Nanobody substitutions against right origin-binding protein

The target is right origin-binding protein from Enterobacterales.

Target sequence: MTTQQYDHLIVTDLVNWIESHIDDKLLIDDVSRQSGYSKWHIQRKFKAVTGKTIASYIRNRKLTRAALALRKTDRRVLDIALSCGFDNQQTFTRMFRKRFGIAPGLYRANADASAQNFIYPI

Starting nanobody, numbered sequentially along its chain: EVQLVESGGGLVQPGRSLTLSCAASGFFFSVYPAGWYRQAPGKQRELVAAIIGKETLYADSVKGRFTISRDNAKNSIYLQMNSLRPEDTALYYCARNDGSHGKQYIVWGQGTQVTVSS

The predicted pose of the binder on its target:
């Protein structure tokens, strides 16, 4: 097994673990401990294999879960933001808009999946 | 070098099943939103099913009949299509989505034809 093949297996297992714990507060220390590598080493491996940082992957996954909640529930935007681990609605709105191109409230209102401008949460 | 290769399409009778496969090469598929789209003649391409992590999304027209899945070890996604109808006839595309700043940067496969007819 090559080093590159071994690194792919390590990162695959880590991605599976992150997905199983996406509802938890996930810190880089938790990821490092799970992987058995230092924070620096696992961040480098993850980036080399995936092209993404661990932090950006986790943040984008939490934003996707928020987008699903916006469409599936009537929960307040603030409550969704807090449940997804954001400190406040302003930060959540900025990150959500960066990821999806529109504010969370407008995203919720745009429910027509057949429209050419529809933005899928995935 | 980045490629998505679909397989498993064909001609089937209504009510039958097919499994589509999509293998990725040149990138780590599991960290991207991915999915299946389809395009029937004279129609716009539409999302059929999408997956990221363990989250899935289906078009209303296929809910309960189609199942998307992912095998990270094989760098692949699949579409199990049950109870096929003539309206499911289309060219099916595997896709990777890497949306940023409200733009969706989609890498497409070549497509695999599914034809449902008597």
């Amino acid at each position: 097994m090559t080093t590159q093949q071994y690194d792919h297996l390590i990162v695959t297992d880590l991605v599976n673990w992150i997905e199983s714990h996406i509802d938890d507060k996930l810190l880089i220390d938790d990821v490092s401990r799970q992987s058995g590598y230092s924070k620096w080493h696992i961040q480098r491996k993850f980036k080399a294999v995936t092209g993404k940082t661990i932090a950006s992957y986790i943040r984008n996954r939490k934003l996707t879960r928020a987008a699903l909640a916006l469409r599936k529930t009537d929960r307040r935007v603030l409550d969704i933001a807090l449940s997804c681990g954001f400190d406040n609605q302003q930060t959540f709105t900025r990150m959500f808009r960066k990821r999806f191109g529109i504010a969370p409230g407008l995203y919720r209102a745009n429910a027509d999946a057949s429209a050419q401008n529809f933005i899928y949460p995935i | 070098e980045v490629q998505l290769v679909e397989s498993g399409g064909g001609l089937v009778q209504p009510g039958r099943s097919l499994t589509l496969s999509c293998a990725a090469s040149g990138f780590f598929f599991s960290v991207y939103p991915a999915g299946w789209y389809r395009q029937a003649p004279g129609k716009q391409r539409e999302l059929v099913a999408a997956i990221i992590g363990k989250e899935t999304l289906y078009a209303d027209s296929v809910k309960g009949r189609f199942t998307i899945s992912r095998d990270n070890a094989k760098n692949s996604i699949y579409l199990q299509m049950n109870s096929l109808r003539p309206e499911d006839t289309a060219l099916y595309y595997c896709a990777r989505n890497d949306g940023s700043h409200g733009k969706q940067y989609i890498v497409w496969g070549q497509g695999t034809q599914v034809t449902v007819s008597s």

All structures and binding outcomes here are computed predictions, not measurements from any assay.

Round 1. With glycine 99 to tyrosine in CDR3, is the binder predicted to hold onto the target as well as before? Result: Yes, and even better. Tyr99 keeps the backbone hydrogen bond to target Arg99, rests against target Arg99, Phe100 and Ile122, and hydrogen-bonds to the backbone of target Tyr120. It probably fills space that glycine leaves empty. This variant becomes the parent, the basis for further substitutions.

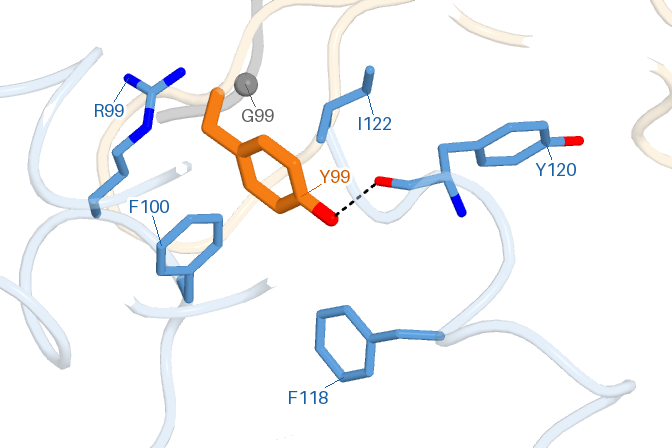
Glycine 99 to tyrosine, with the old residue gray, the new one orange, and target Arg99, Phe100, Tyr120 and Ile122 blue. Throughout, dashed lines are the polar contacts of just the one model drawn; some don't hold up in repeat predictions, and the text doesn't count them.

Round 2. Is predicted binding lost with phenylalanine 28 to histidine in CDR1? Result: Yes, it declines sharply. Phenylalanine lies against target His8, Val11, Thr12, Val49 and Thr50. The more polar histidine keeps only His8 and Val49, hydrogen-bonding to the former, though reduced packing may not be the whole explanation. The parent stays.

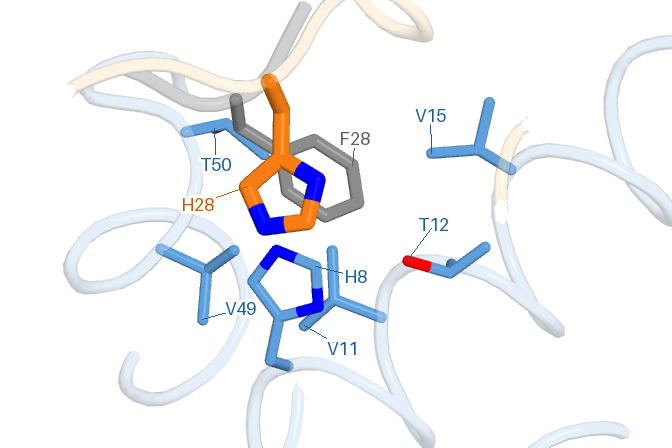
Phenylalanine 28 to histidine, with target His8, Val11, Thr12 and Val49.

Round 3. Do glutamate 55 to aspartate in CDR2 and aspartate 98 to glutamate in CDR3 reduce predicted binding? Result: No, they increase it greatly. The shorter Asp55 keeps salt bridges to target Arg61 and Arg65 and adds contact with target Leu68. The longer Glu98 still pairs with target Lys52 and Arg99. The new lengths may suit these basic patches better, but neither substitution can be credited alone. Both carry forward.

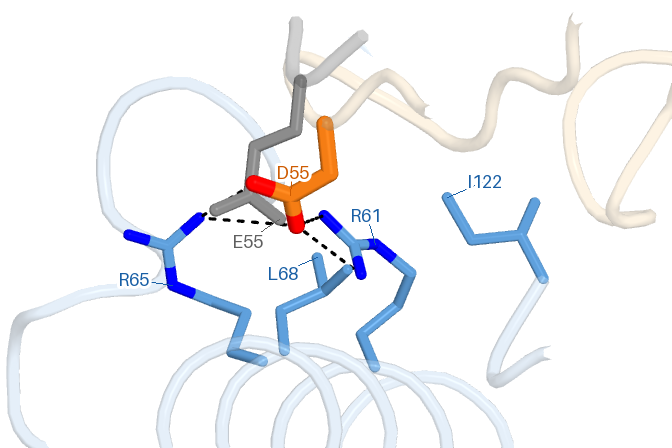
Glutamate 55 to aspartate, with target Arg61, Arg65 and Leu68.

Round 4. Should I prioritize a binder combining valine 31 to aspartate, lysine 54 to asparagine, aspartate 55 to tryptophan and glutamate 98 to tryptophan? Result: No, deprioritize it; predicted binding falls steeply. These changes span all three CDRs and yield no reliable placement on the target. Removing both salt-bridging acids and putting a charge at the packed Val31 site are plausible causes. The parent stays.

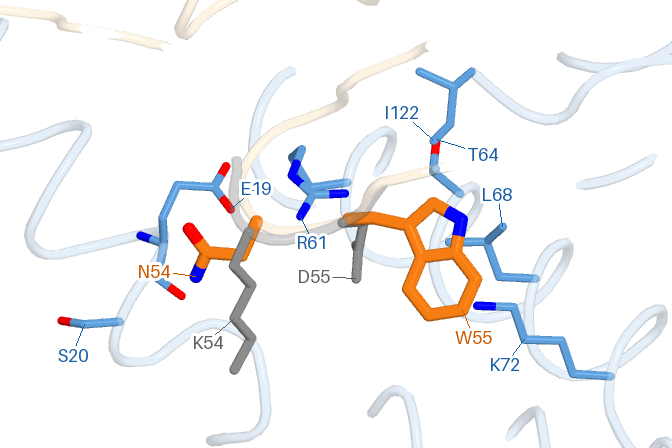
Aspartate 55 to tryptophan and lysine 54 to asparagine, laid onto the parent's pose near target Glu19, Arg61 and Leu68.

Round 5. Is the combination of phenylalanine 28 to asparagine, leucine 57 to tyrosine, tyrosine 99 to arginine and serine 100 to tyrosine predicted to be affinity-enhancing, affinity-reducing or affinity-neutral? Result: Affinity-enhancing. Binder Asn28 trades most of the ring's packing for a hydrogen bond to target Thr12. Binder Tyr57, like leucine, meets target Tyr120 and Pro121. Binder Arg99 still touches target Arg99 and Phe100 and bonds to the Tyr120 backbone, while binder Tyr100 finds no lasting partner. These contacts do not single out a cause. All four substitutions enter the parent.

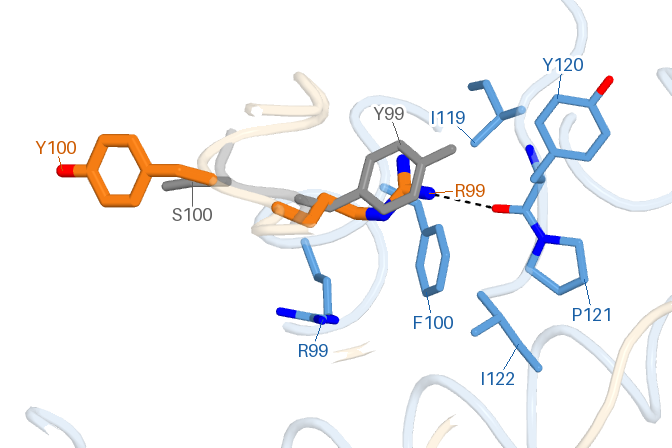
Tyrosine 99 to arginine and serine 100 to tyrosine, with target Arg99, Phe100 and Tyr120.

Round 6. With tyrosine 32 to isoleucine, proline 33 to isoleucine, glutamate 98 to tyrosine and arginine 99 to lysine, is the binder expected to hold on as well as before? Result: No, far less well. The modelled complex is too uncertain to interpret. In the parent, Tyr32 and Glu98 both engage target Lys52, so replacing the ring and the acid together may contribute. Nothing carries forward.

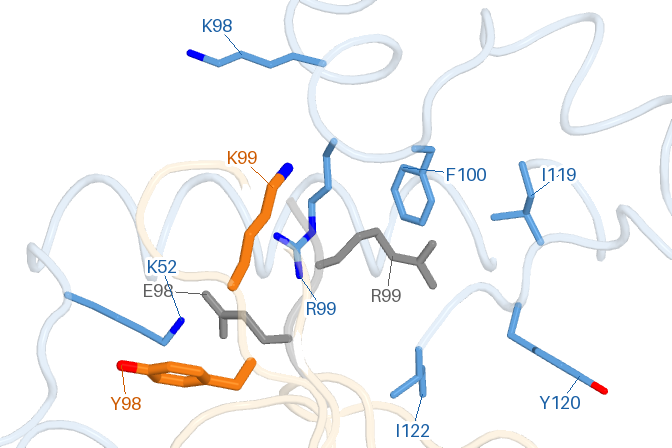
Arginine 99 to lysine and glutamate 98 to tyrosine, laid onto the parent's pose near target Lys52, Arg99 and Tyr120.

Round 7. Is predicted binding lost with valine 31 to isoleucine in CDR1? Result: Yes, it declines sharply. Valine nestles among target Val15, Thr50, Lys52 and Tyr57, whereas isoleucine reaches only Val15 and Thr50. Binder Asn28 and Tyr32 also lose packing, suggesting that one extra carbon displaces the loop from a tight site. The parent stays.

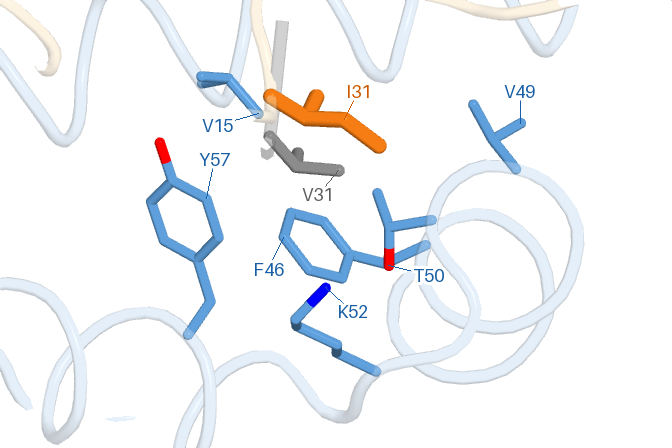
Valine 31 to isoleucine, with target Val15, Thr50, Lys52 and Tyr57.

Round 8. Do tyrosine 32 to glycine, tyrosine 57 to leucine, arginine 99 to tyrosine and histidine 101 to serine reduce predicted binding? Result: Yes, greatly. The binder shifts, with Gly32 and Ser101 releasing target Lys52 and Lys98 respectively. Binder Leu57 now meets target Leu68, and Tyr99 meets target Ile122. Since Leu57 and Tyr99 both occur in earlier parents, the other substitutions are likelier causes, though neither is isolated. The parent stays.

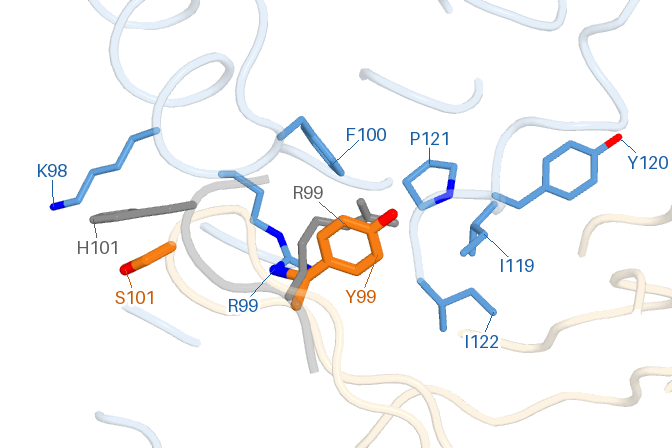
Arginine 99 to tyrosine and histidine 101 to serine, with target Lys98, Arg99 and Ile122.

Round 9. Should I prioritize asparagine 97 to tryptophan in CDR3? Result: No, deprioritize it; predicted binding falls steeply. Asparagine only grazes target Ile122, while tryptophan presses against it and hydrogen-bonds to its backbone. Binder His101 loses target Lys98, but the contacts do not readily explain so large a drop. Asn97 remains.

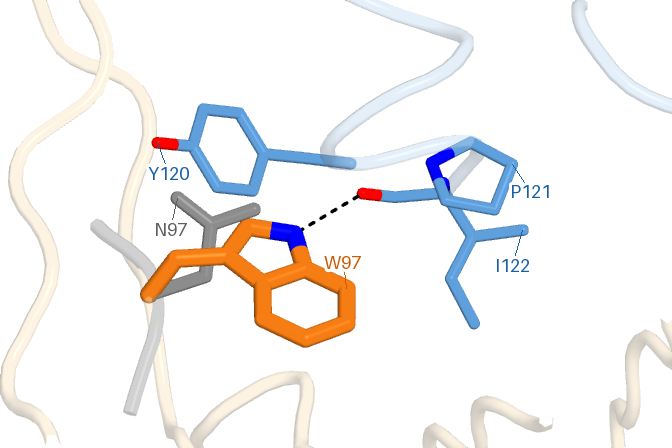
Asparagine 97 to tryptophan, with target Tyr120, Pro121 and Ile122.

Round 10. Is asparagine 28 to phenylalanine in CDR1 predicted to enhance affinity, reduce it or be neutral? Result: Roughly affinity-neutral. The ring regains broad packing around target His8, Val11 and Thr50 but gives up the hydrogen bond to target Thr12. In this parent, packing and hydrogen bonding appear to be comparable options. Asn28 remains.

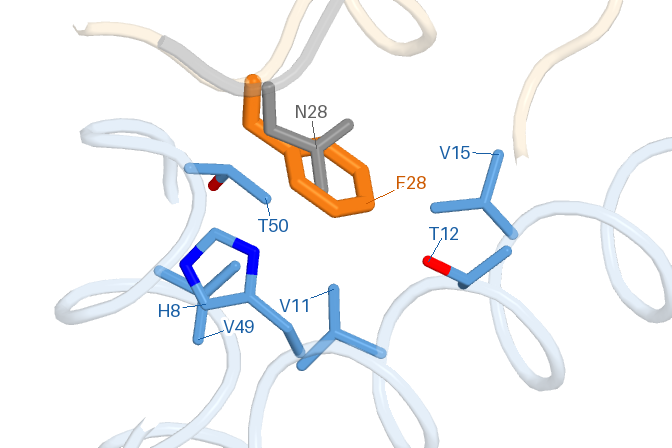
Asparagine 28 to phenylalanine, with target His8, Val11, Thr12 and Thr50.

Round 11. With tyrosine 32 to asparagine in CDR1, is the binder expected to hold on as well as before? Result: Yes, about as well. A hydrogen bond to target Lys52 replaces ring packing against it, and binder Asn97 gains a bond to the backbone of target Ile122. These may offset contacts lost by binder Asn28 and Pro33. The parent stays.

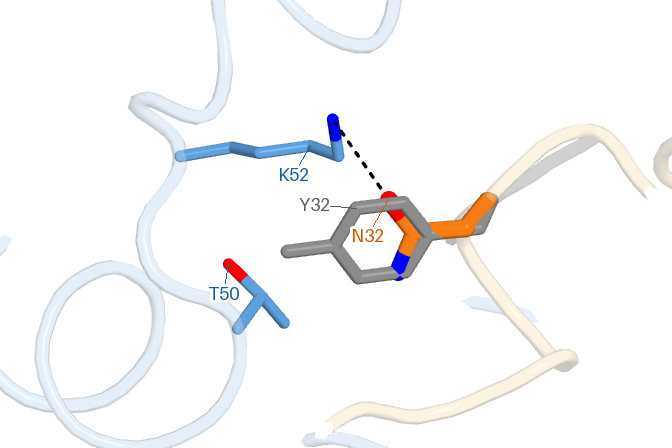
Tyrosine 32 to asparagine, with target Thr50 and Lys52.

Round 12. Is predicted binding lost with serine 30 to histidine, tyrosine 32 to glutamine, proline 33 to aspartate and glutamate 98 to tyrosine? Result: Yes, it declines sharply. The binder sits differently: Gln32 bonds to target Asn16, Asp33 pairs with target Arg61, and His30 makes only glancing contact. Positions 32 and 98 both abandon target Lys52, a loss the new contacts apparently cannot offset. Nothing carries forward.

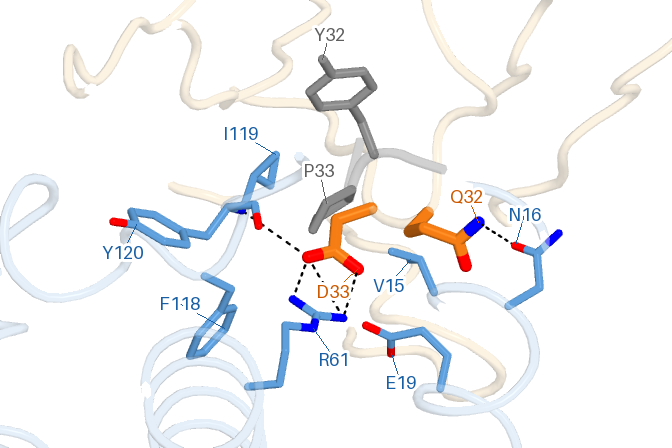
Proline 33 to aspartate and tyrosine 32 to glutamine, with the parent laid onto the variant's pose near target Asn16, Glu19 and Arg61.

Round 13. Does glycine 102 to threonine in CDR3 reduce predicted binding? Result: Yes, greatly. Glycine's backbone hydrogen-bonds to that of target Arg99, while the variant cannot be placed with confidence. Branched threonine may prevent a loop shape that flexible glycine allows. Gly102 remains.

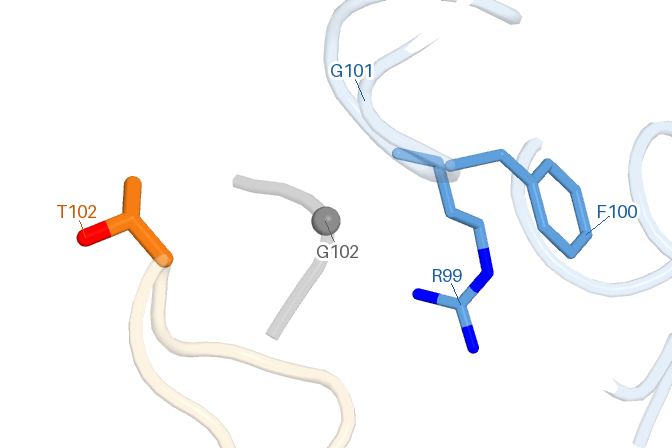
Glycine 102 to threonine, laid onto the parent's pose near target Arg99, Phe100 and Gly101.

Round 14. Should I prioritize lysine 54 to tyrosine in CDR2? Result: No, deprioritize it; predicted binding falls. Lysine merely brushes target Glu19, Ser20 and Arg61. Tyrosine lies against Glu19 and Ser20 and bonds to the backbone of target Asn16. These added contacts do not explain the decline, though losing a positive charge near Glu19 might. The parent stays.

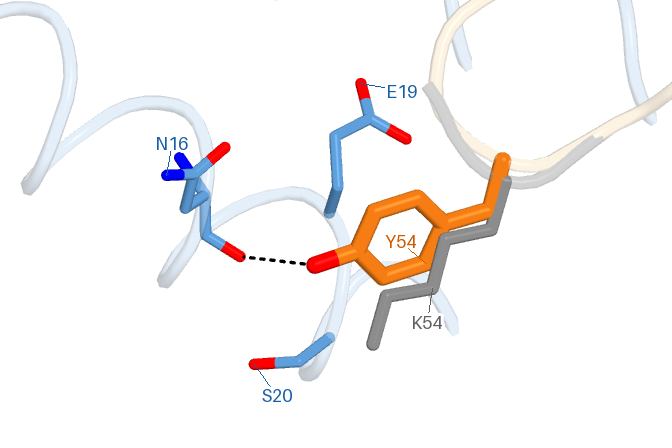
Lysine 54 to tyrosine, with target Asn16, Glu19 and Ser20.

Round 15. Is serine 30 to tyrosine in CDR1 predicted to enhance affinity, reduce it or be neutral? Result: Roughly affinity-neutral. Serine hardly engages the target, whereas tyrosine bonds to target Thr12 and leans on target Val15. Binder Asn28 loses its own bond to Thr12 and binder Val31 loses Val15, so the ring seems mostly to take over its neighbours' contacts. Ser30 remains.

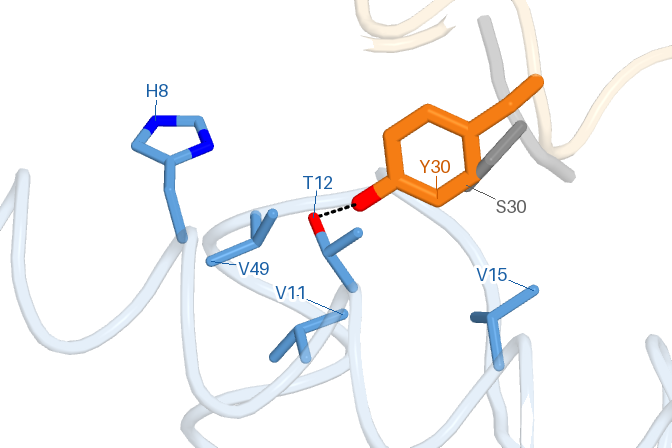
Serine 30 to tyrosine, with target Thr12, Val15 and Val49.

Round 16. With glycine 53 to methionine in CDR2, is the binder expected to hold on as well as before? Result: No, far less well. Glycine lies just within reach of target Glu19 and Arg61, possibly leaving no room for a long side chain. No dependable arrangement emerges for the variant, and the parent stays.

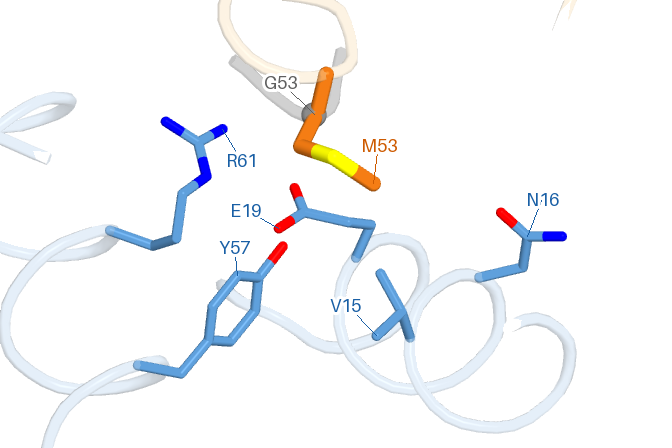
Glycine 53 to methionine, with target Glu19, Tyr57 and Arg61.

Round 17. Is predicted binding lost with isoleucine 52 to glutamine, aspartate 55 to isoleucine, threonine 56 to leucine and arginine 99 to tyrosine? Result: Yes, it declines sharply. The variant's position on the target is uncertain. In the parent's CDR2, Ile52 rests against target Arg61 and Ile122, and Asp55 pairs with target Arg61 and Arg65. Making the first polar and the second nonpolar may undo this match, but no substitution is isolated. The parent stays.

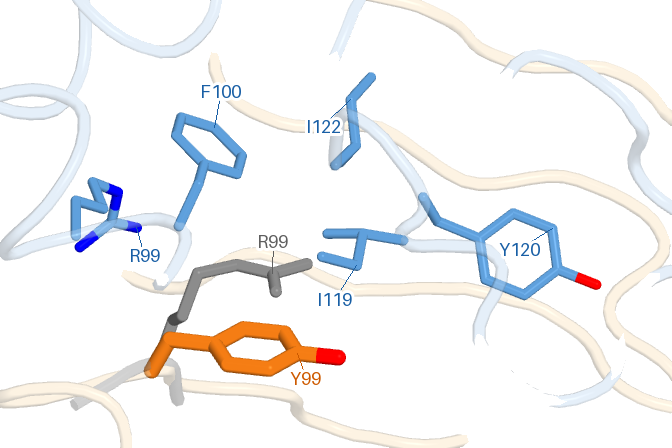
Arginine 99 to tyrosine, laid onto the parent's pose near target Arg99, Phe100 and Tyr120.

The best design overall is the round 5 variant, predicted to bind far better than the start. It differs by Asn28, Asp55, Tyr57, Glu98, Arg99 and Tyr100.

Final sequence: EVQLVESGGGLVQPGRSLTLSCAASGFNFSVYPAGWYRQAPGKQRELVAAIIGKDTYYADSVKGRFTISRDNAKNSIYLQMNSLRPEDTALYYCARNERYHGKQYIVWGQGTQVTVSS

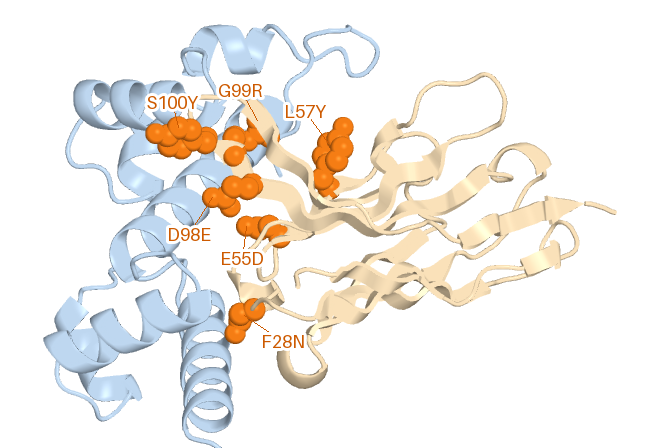
The whole final complex, with the target pale blue, the binder pale orange and side chains that differ from the start as orange spheres.

The predictions favor acids facing the target's basic residues: binder Asp55 against target Arg61 and Arg65, together with binder Glu98 against target Lys52. At binder position 99 they favor a large hydrogen-bond donor, tyrosine or arginine, that reaches target Phe100 and the Tyr120 backbone. Binder Pro33, Leu47, Ala50, Ile52 and Tyr57 provide nonpolar surface for the target's tail, Tyr120 to Ile122.

They also favor keeping the binder's compact Val31 and its glycines at 53 and 102. There is more freedom at binder positions 28 (phenylalanine or asparagine), 30 (serine or tyrosine) and 32 (tyrosine or asparagine, both engaging target Lys52). They disfavor histidine at 28, combinations that remove either acid, and tyrosine at 54 or tryptophan at 97, even though those two rings add contacts.